The target is a DUF2383 domain-containing protein from Bacteroidota, possibly just one domain of it: MSKSNSNIALMEKLLTHLKNTKLHYLKAADHANRSERKRFFNQQAMLRNRFFQEILSELQNLGIEFDDLIISRFNFDQLLISSIDTLKLPAVEKCLEADKVLLEHYETLLDDSFKKEKFLQHKSSIEVAIEQNMVLSMHYQKKNINL

The starting design is a 94-residue minibinder: SEEEKERADAAFKELKEKFLALQRQIAMMMPSEGEAREKIRQARALIREVRALLRSGGLTPEQRKILREFIRILREAIVELRLMIRALRRARRQ

The predicted pose of the binder on its target:
Amino acid sequence: MSKSNSNIALMEKLLTHLKNTKLHYLKAADHANRSERKRFFNQQAMLRNRFFQEILSELQNLGIEFDDLIISRFNFDQLLISSIDTLKLPAVEKCLEADKVLLEHYETLLDDSFKKEKFLQHKSSIEVAIEQNMVLSMHYQKKNINL
Amino acid sequence: SEEEKERADAAFKELKEKFLALQRQIAMMMPSEGEAREKIRQARALIREVRALLRSGGLTPEQRKILREFIRILREAIVELRLMIRALRRARRQ
Repeated sequence: MSKSNSNIALMEKLLTHLKNTKLHYLKAADHANRSERKRFFNQQAMLRNRFFQEILSELQNLGIEFDDLIISRFNFDQLLISSIDTLKLPAVEKCLEADKVLLEHYETLLDDSFKKEKFLQHKSSIEVAIEQNMVLSMHYQKKNINL
Repeated sequence: SEEEKERADAAFKELKEKFLALQRQIAMMMPSEGEAREKIRQARALIREVRALLRSGGLTPEQRKILREFIRILREAIVELRLMIRALRRARRQ
């Protein structure tokens, strides 16, 4: 029971982080000036949208009502939005920071007692995105030019 | 008046149910330009209903706070849906 409640709480936090990371990627795509970068950011946004729906489906399979999730998210969404959105960083760096937060939560959720293949695939996709964003972030710092 | 408070409470409960239903629909919708435009229309309509209730009497301070949060959340949803529409249009042009 306590382990199950801890996993439920972690998945609830993941919903908020996934929604906010999707938004960061959508904003990054909107501001990118190269079509390949726009395409990459849009693809990452759509993946975070799919991951959100898959985590939500798991919570529903565990008997968690969606309405209860919305009520608990009021305070959580406000805190998360204030933290990352107020940073004066390039869009790619905001996406990187958001994905790092996601990765930390997936690593905590996916310990030896809770291993779902679908969520391991989420984690792997986020790890790849972090690597790709680190490369993009280095180019931004070196050139101090748009992405 | 007690009648005013009872009507405000009933209206509050109705808008809360509409808000929750819309949030469920947005969370579960397929990434579709048509669906996103429809949810934007519904969110704007709900904001107007919430504002109308906020102008009437009979609401408790807590109910007023919650209704203002509904407006904030609905506005954020509209921003996200607009960004999704732009992303979907870019994918079609590719």

The site is mostly helical, mixing hydrophobic target residues such as Leu26 and Phe66 with charged and polar ones such as Lys22, Asp30 and Asn42; the target's Phe74 sits in a loop. The binder meets it mainly through helices 1 and 3. All structures and binding effects here are computed, not measured. Each candidate is compared with the baseline, the best design so far.

## Candidate 1: positions 23 and 90

Problem: What do Gln23→Leu in helix 1 and Arg90→Asn in helix 3 do?

Solution: The pair is predicted to weaken binding. Gln23 rests against the target's Phe66 and Ile70, whereas Leu23, in a shifted pose, only grazes Leu80 and Ser83. Asn90 gives up arginine's salt bridge to the target's Asp30 and finds no lasting partner. Either loss could be responsible.

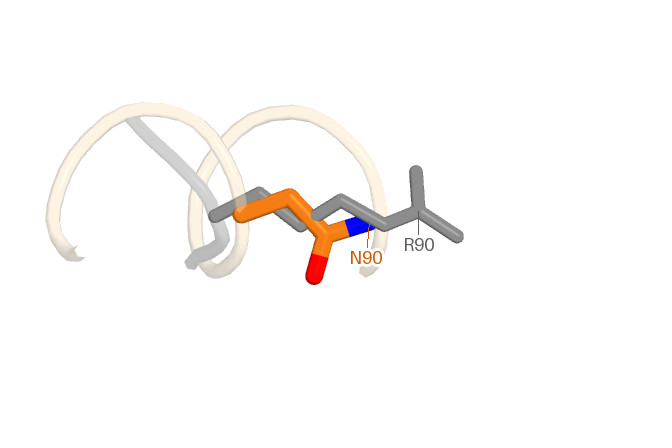
Arg90→Asn with the old binder laid onto the new pose, the old side chain gray and the new orange; target residues, blue in close-ups, are too distant to appear. In every panel, a dashed line is a polar contact in that particular model; some don't hold up in repeat predictions, and the text doesn't count them.

## Candidate 2: positions 20 and 31

Problem: How does the binder take Leu20→Lys in helix 1 with Pro31→Val in the following loop?

Solution: Predicted binding weakens sharply. Leu20 lies against the target's Asp67 and Ile70, and Pro31 against Met46, but the candidate cannot be placed reliably. Adding charge at a hydrophobic contact or loosening the loop might explain this.

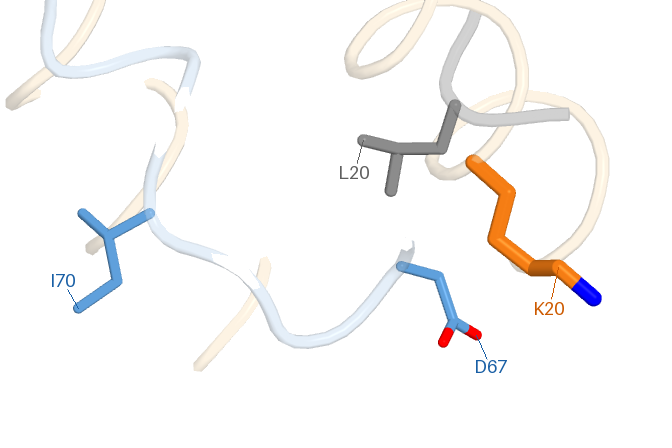
Leu20→Lys, with the target's Asp67 and Ile70.

## Candidate 3: positions 19 and 20

Problem: What follows from Phe19→His and Leu20→Tyr, neighbors in helix 1?

Solution: These are predicted to weaken binding greatly. The original residues cover the target's Phe74, Asp67 and Ile70, and no trustworthy pose emerges without them. Both replacements are more polar, which may suit this largely hydrophobic patch poorly.

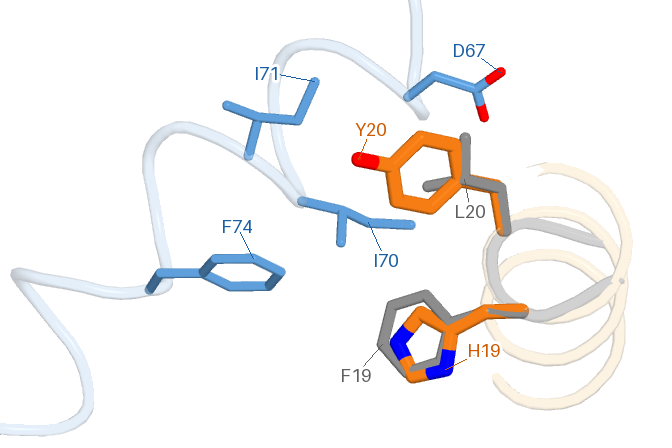
Leu20→Tyr and Phe19→His laid onto the earlier pose, with the target's Asp67, Ile70, Ile71 and Phe74.

## Candidate 4: positions 34 and 69

Problem: What about Gly34→Arg in helix 2 and Glu69→Arg in helix 3?

Solution: Together they are predicted to strengthen binding, and both enter the baseline. Neither original residue holds a steady contact, nor does Arg34, but the long Arg69 reaches the target's Asn75 with a hydrogen bond. That bond is a plausible cause, though Arg34 could help indirectly.

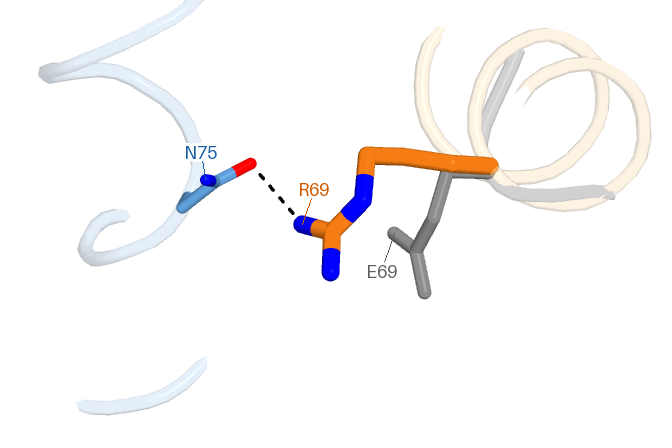
Glu69→Arg, with the target's Asn75.

## Candidate 5: positions 86 and 91

Problem: What happens with Arg86→Lys and Ala91→Leu, late in helix 3?

Solution: The combination is predicted to strengthen binding and becomes the baseline. Lys86 preserves the salt bridge to the target's Asp30. Where Ala91 has no regular partner, the larger Leu91 nestles against the target's Arg39, Asn42 and Gln43, and a backbone hydrogen bond forms to Arg39.

The pose also shifts. Binder Met28 gains the target's Leu56, and binder Phe19 and Phe70 settle on Phe74. Meanwhile Leu20 leaves the target's Ile70, Pro31 leaves Met46, and Arg90 loses its bridge to Asp30. The gain may therefore extend beyond leucine's own packing.

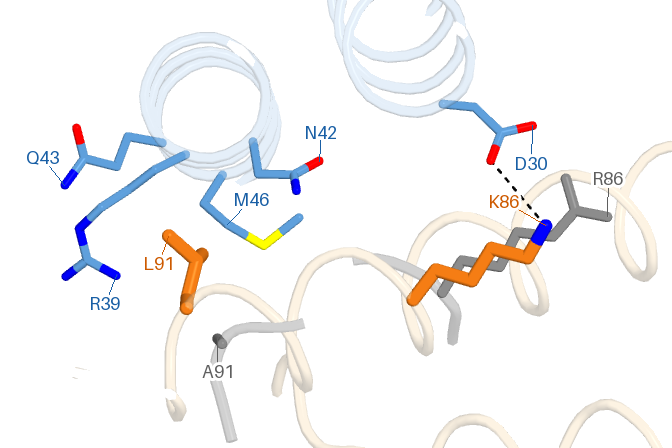
Ala91→Leu and Arg86→Lys, with the target's Asp30, Arg39, Asn42, Gln43 and Met46.

## Candidate 6: position 90

Problem: What does reversing a charge with Arg90→Asp do?

Solution: This single mutation is predicted to strengthen binding and is carried forward. Arg90 sits against the target's Lys38, positive beside positive. Asp90 keeps that contact and adds a hydrogen bond to Asn42, so relief from repulsion probably contributes. The earlier Asn90 also removed the positive charge, but it came with another mutation and cost a salt bridge that this baseline already lacks.

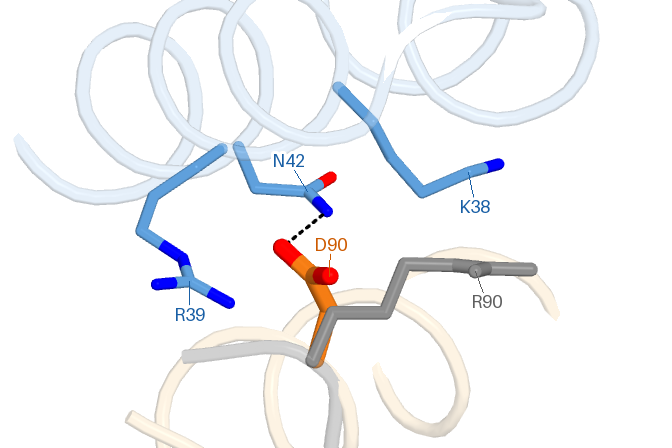
Arg90→Asp, with the target's Lys38, Arg39 and Asn42.

## Candidate 7: positions 6 and 28

Problem: How do Glu6→Ala and Met28→Gln, both in helix 1, fare?

Solution: Predicted binding is about the same, so the baseline stands. Position 6 stays out of the interface. Met28 packs against the target's Leu56 and Phe66, while Gln28 only skims Gln53, Leu56 and Gln60. The contacts do not explain why this costs so little.

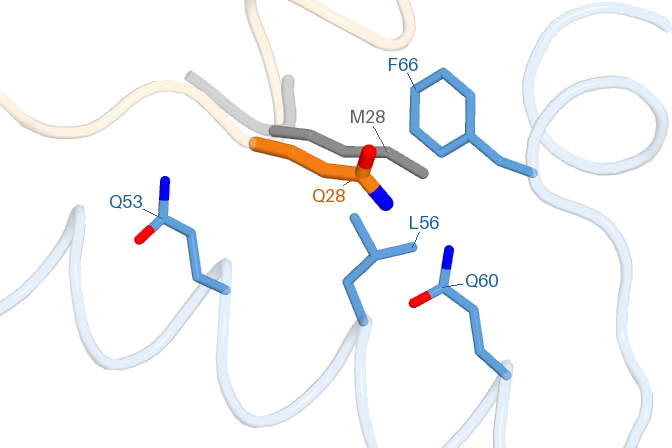
Met28→Gln, with the target's Gln53, Leu56, Gln60 and Phe66.

## Candidate 8: position 73

Problem: Does shortening a helix 3 side chain with Ile73→Val matter?

Solution: It is predicted to leave binding essentially unchanged and is not kept. Valine lacks isoleucine's contacts with the target's Phe74 and Asp77, and binder Phe19 also leaves Phe74. Binder Arg69, however, regains its hydrogen bond to Asn75, which may compensate.

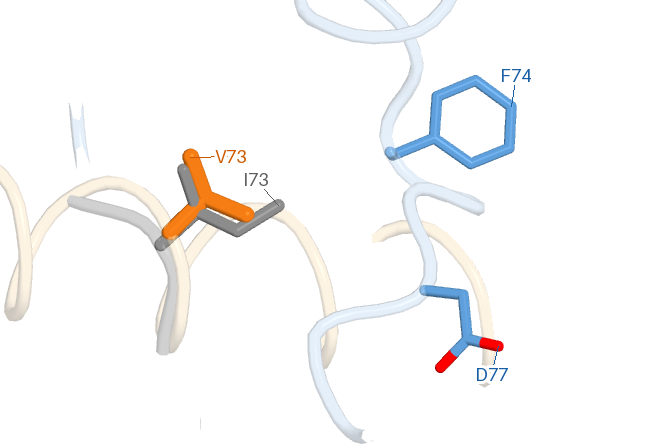
Ile73→Val, with the target's Phe74 and Asp77.

## Candidate 9: positions 31 and 69

Problem: What comes of Pro31→Asp together with Arg69→His?

Solution: Binding is predicted to weaken. Asp31 touches the target's Met46 and hydrogen-bonds to Asn49, both of which proline only brushes. But the shorter His69 loses Arg69's current contact with Phe74. Binder Ile73 also leaves Phe74, Met29 loses its backbone hydrogen bond to Gln53, and Glu80 stops packing against Lys22. These losses seem to outweigh the local gain.

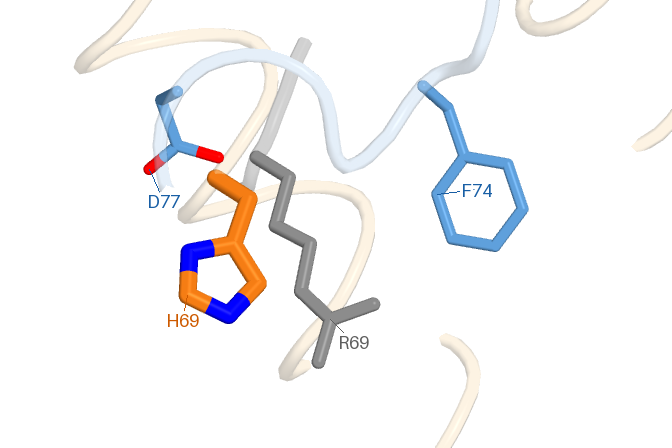
Arg69→His, with the target's Phe74 and Asp77.

## Candidate 10: positions 23 and 87

Problem: What is the effect of Gln23→Met with Ala87→Glu in helix 3?

Solution: The pair is predicted to weaken binding substantially. The binder docks differently: Met23 meets the target's Leu79 and Ser83, replacing glutamine's faint touch on Phe66, and Glu87 pairs with Arg73. Ala87 normally sits against the target's Asn42, where glutamate may not fit.

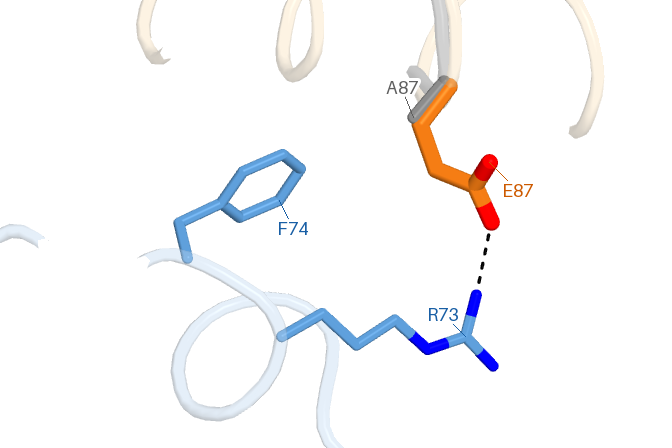
Ala87→Glu with the old binder laid onto the new pose, beside the target's Arg73 and Phe74.

## Candidate 11: positions 73 and 80

Problem: How do Ile73→Glu and Glu80→Asp in helix 3 compare with the baseline?

Solution: They are predicted to weaken binding. Glu80 bridges to the target's Lys19 and Lys22, while Asp80, apparently too short, keeps only the contact with Leu23. Glu73 trades the target's Phe74 and Asp77 for Leu79, and binder Phe19 and Ile66 also lose Phe74. Both mutations may contribute.

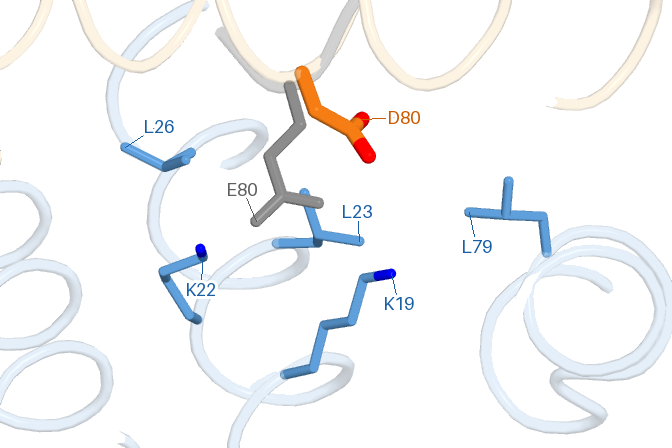
Glu80→Asp, with the target's Lys19, Lys22, Leu23, Leu26 and Leu79.

## Candidate 12: positions 20 and 80

Problem: What do Leu20→Ile and Glu80→Leu bring?

Solution: Predicted binding becomes much weaker. Leu80 still touches the target's Leu23 but cannot form salt bridges with the lysines. Ile20 loses leucine's light contacts with the target's Asp67 and Ser72, and binder Ala27, Met28 and Met29 lose Phe52, Leu56 and Gln53, respectively. Both Glu80 replacements forfeit the bridges, suggesting these matter, though neither is tested alone.

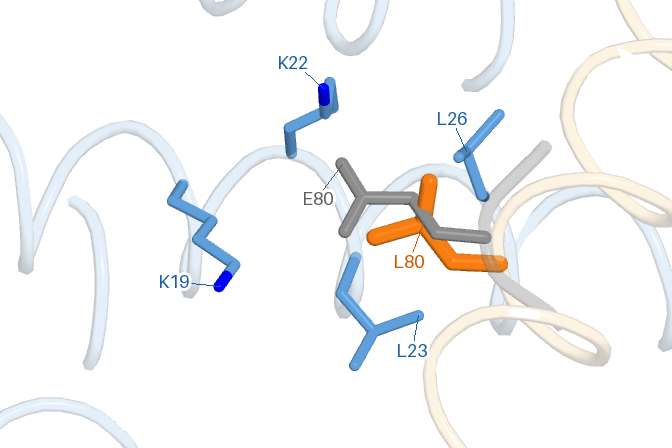
Glu80→Leu, with the target's Lys19, Lys22, Leu23 and Leu26.

## Candidate 13: positions 87 and 91

Problem: What happens when Ala87→Glu accompanies Leu91→Arg?

Solution: This is predicted to weaken binding severely. Ala87 and Leu91 share the target surface around Asn42, but their charged replacements land elsewhere in a different pose. Glu87 meets the target's Arg73 and Phe74, while Arg91 lies against Ile70, near the like-charged Arg73. Both Glu87 candidates change pose, which casts suspicion on that residue without isolating it.

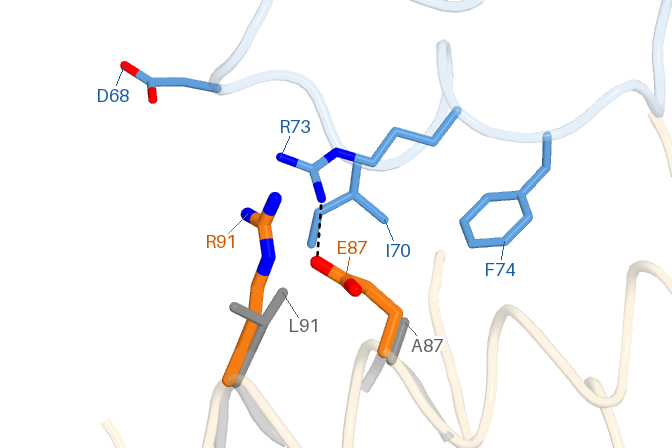
Leu91→Arg and Ala87→Glu with the old binder laid onto the new pose, beside the target's Asp68, Ile70, Arg73 and Phe74.

## Candidate 14: position 27

Problem: What does Ala27→Asn in helix 1 change?

Solution: Little difference in binding is predicted, and alanine stays. Asn27 retains the packing against the target's Phe52 and Phe66 and the backbone hydrogen bond to Gln53. It adds a hydrogen bond to Lys19, perhaps offset by binder Met29 losing its own to Gln53.

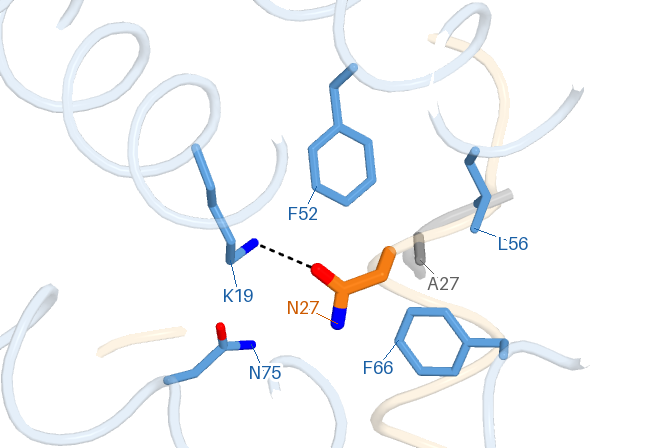
Ala27→Asn, with the target's Lys19, Phe52, Leu56, Phe66 and Asn75.

## Candidate 15: positions 29 and 66

Problem: How do Met29→Leu in the loop and Ile66→Arg in helix 3 turn out?

Solution: The mutations are predicted to weaken binding. Leu29 only grazes the target's Asn49 and Gln53, without Met29's backbone hydrogen bond. Arg66 loses isoleucine's hydrophobic contact with the target's Phe74 and gains nothing steady. Either change could account for the result.

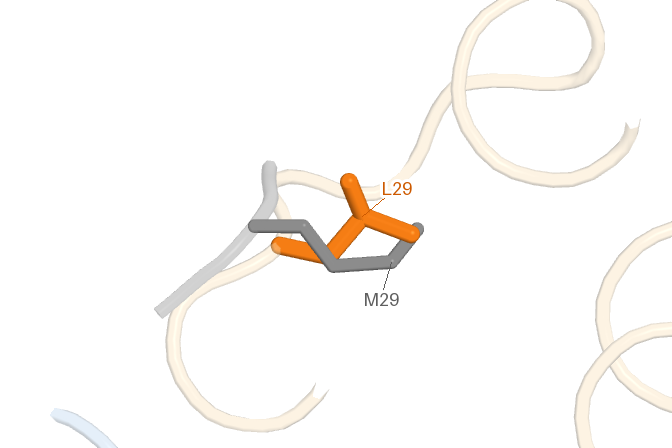
Met29→Leu, with no target residue near enough to draw.

## What this target wants

The best design is candidate 6, carrying Gly34→Arg, Glu69→Arg, Arg86→Lys, Arg90→Asp and Ala91→Leu. It has a confidently modelled interface and is predicted to bind far more strongly than the start.

Its sequence is: SEEEKERADAAFKELKEKFLALQRQIAMMMPSEREAREKIRQARALIREVRALLRSGGLTPEQRKILRRFIRILREAIVELRLMIKALRDLRRQ

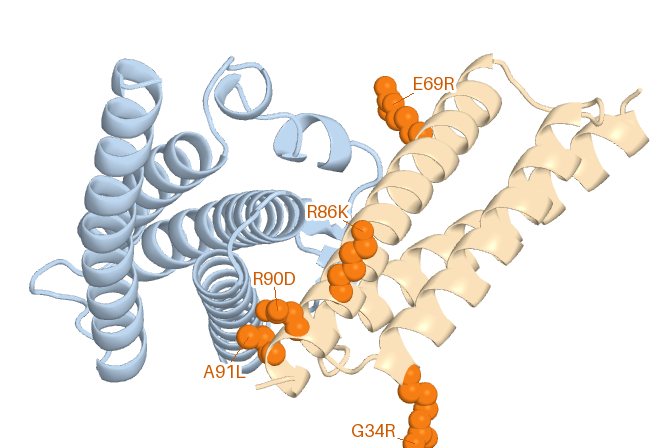
The final complex, with the target pale blue, the binder pale orange and the mutated side chains as orange spheres.

The predictions favor a largely hydrophobic cradle for the target's Phe74, built from binder Phe19, Ile66, Phe70 and Ile73 alongside the long Arg69. Binder Ala27 and Met28 cover the target's Phe52, Leu56 and Phe66, while the backbone at 27 and 29 hydrogen-bonds to Gln53. Positions 27, 28 and 73 tolerate some substitution.

They also favor matched charges: binder Glu80 reaching the target's Lys19 and Lys22, Lys86 facing Asp30, Arg24 facing Asp67, Arg72 facing Asp77, and Asp90 beside Lys38. Binder Leu83 covers the target's Leu26, and a small Ala87 with a larger Leu91 suits the surface around Asn42.

The clearest thing to avoid is arginine at binder position 90 once it no longer pairs with the target's Asp30. On evidence from paired mutations, the predictions also disfavor replacing Leu20, shortening or neutralizing Glu80, placing glutamate at 87, and putting polar side chains at 19, 66 or 73.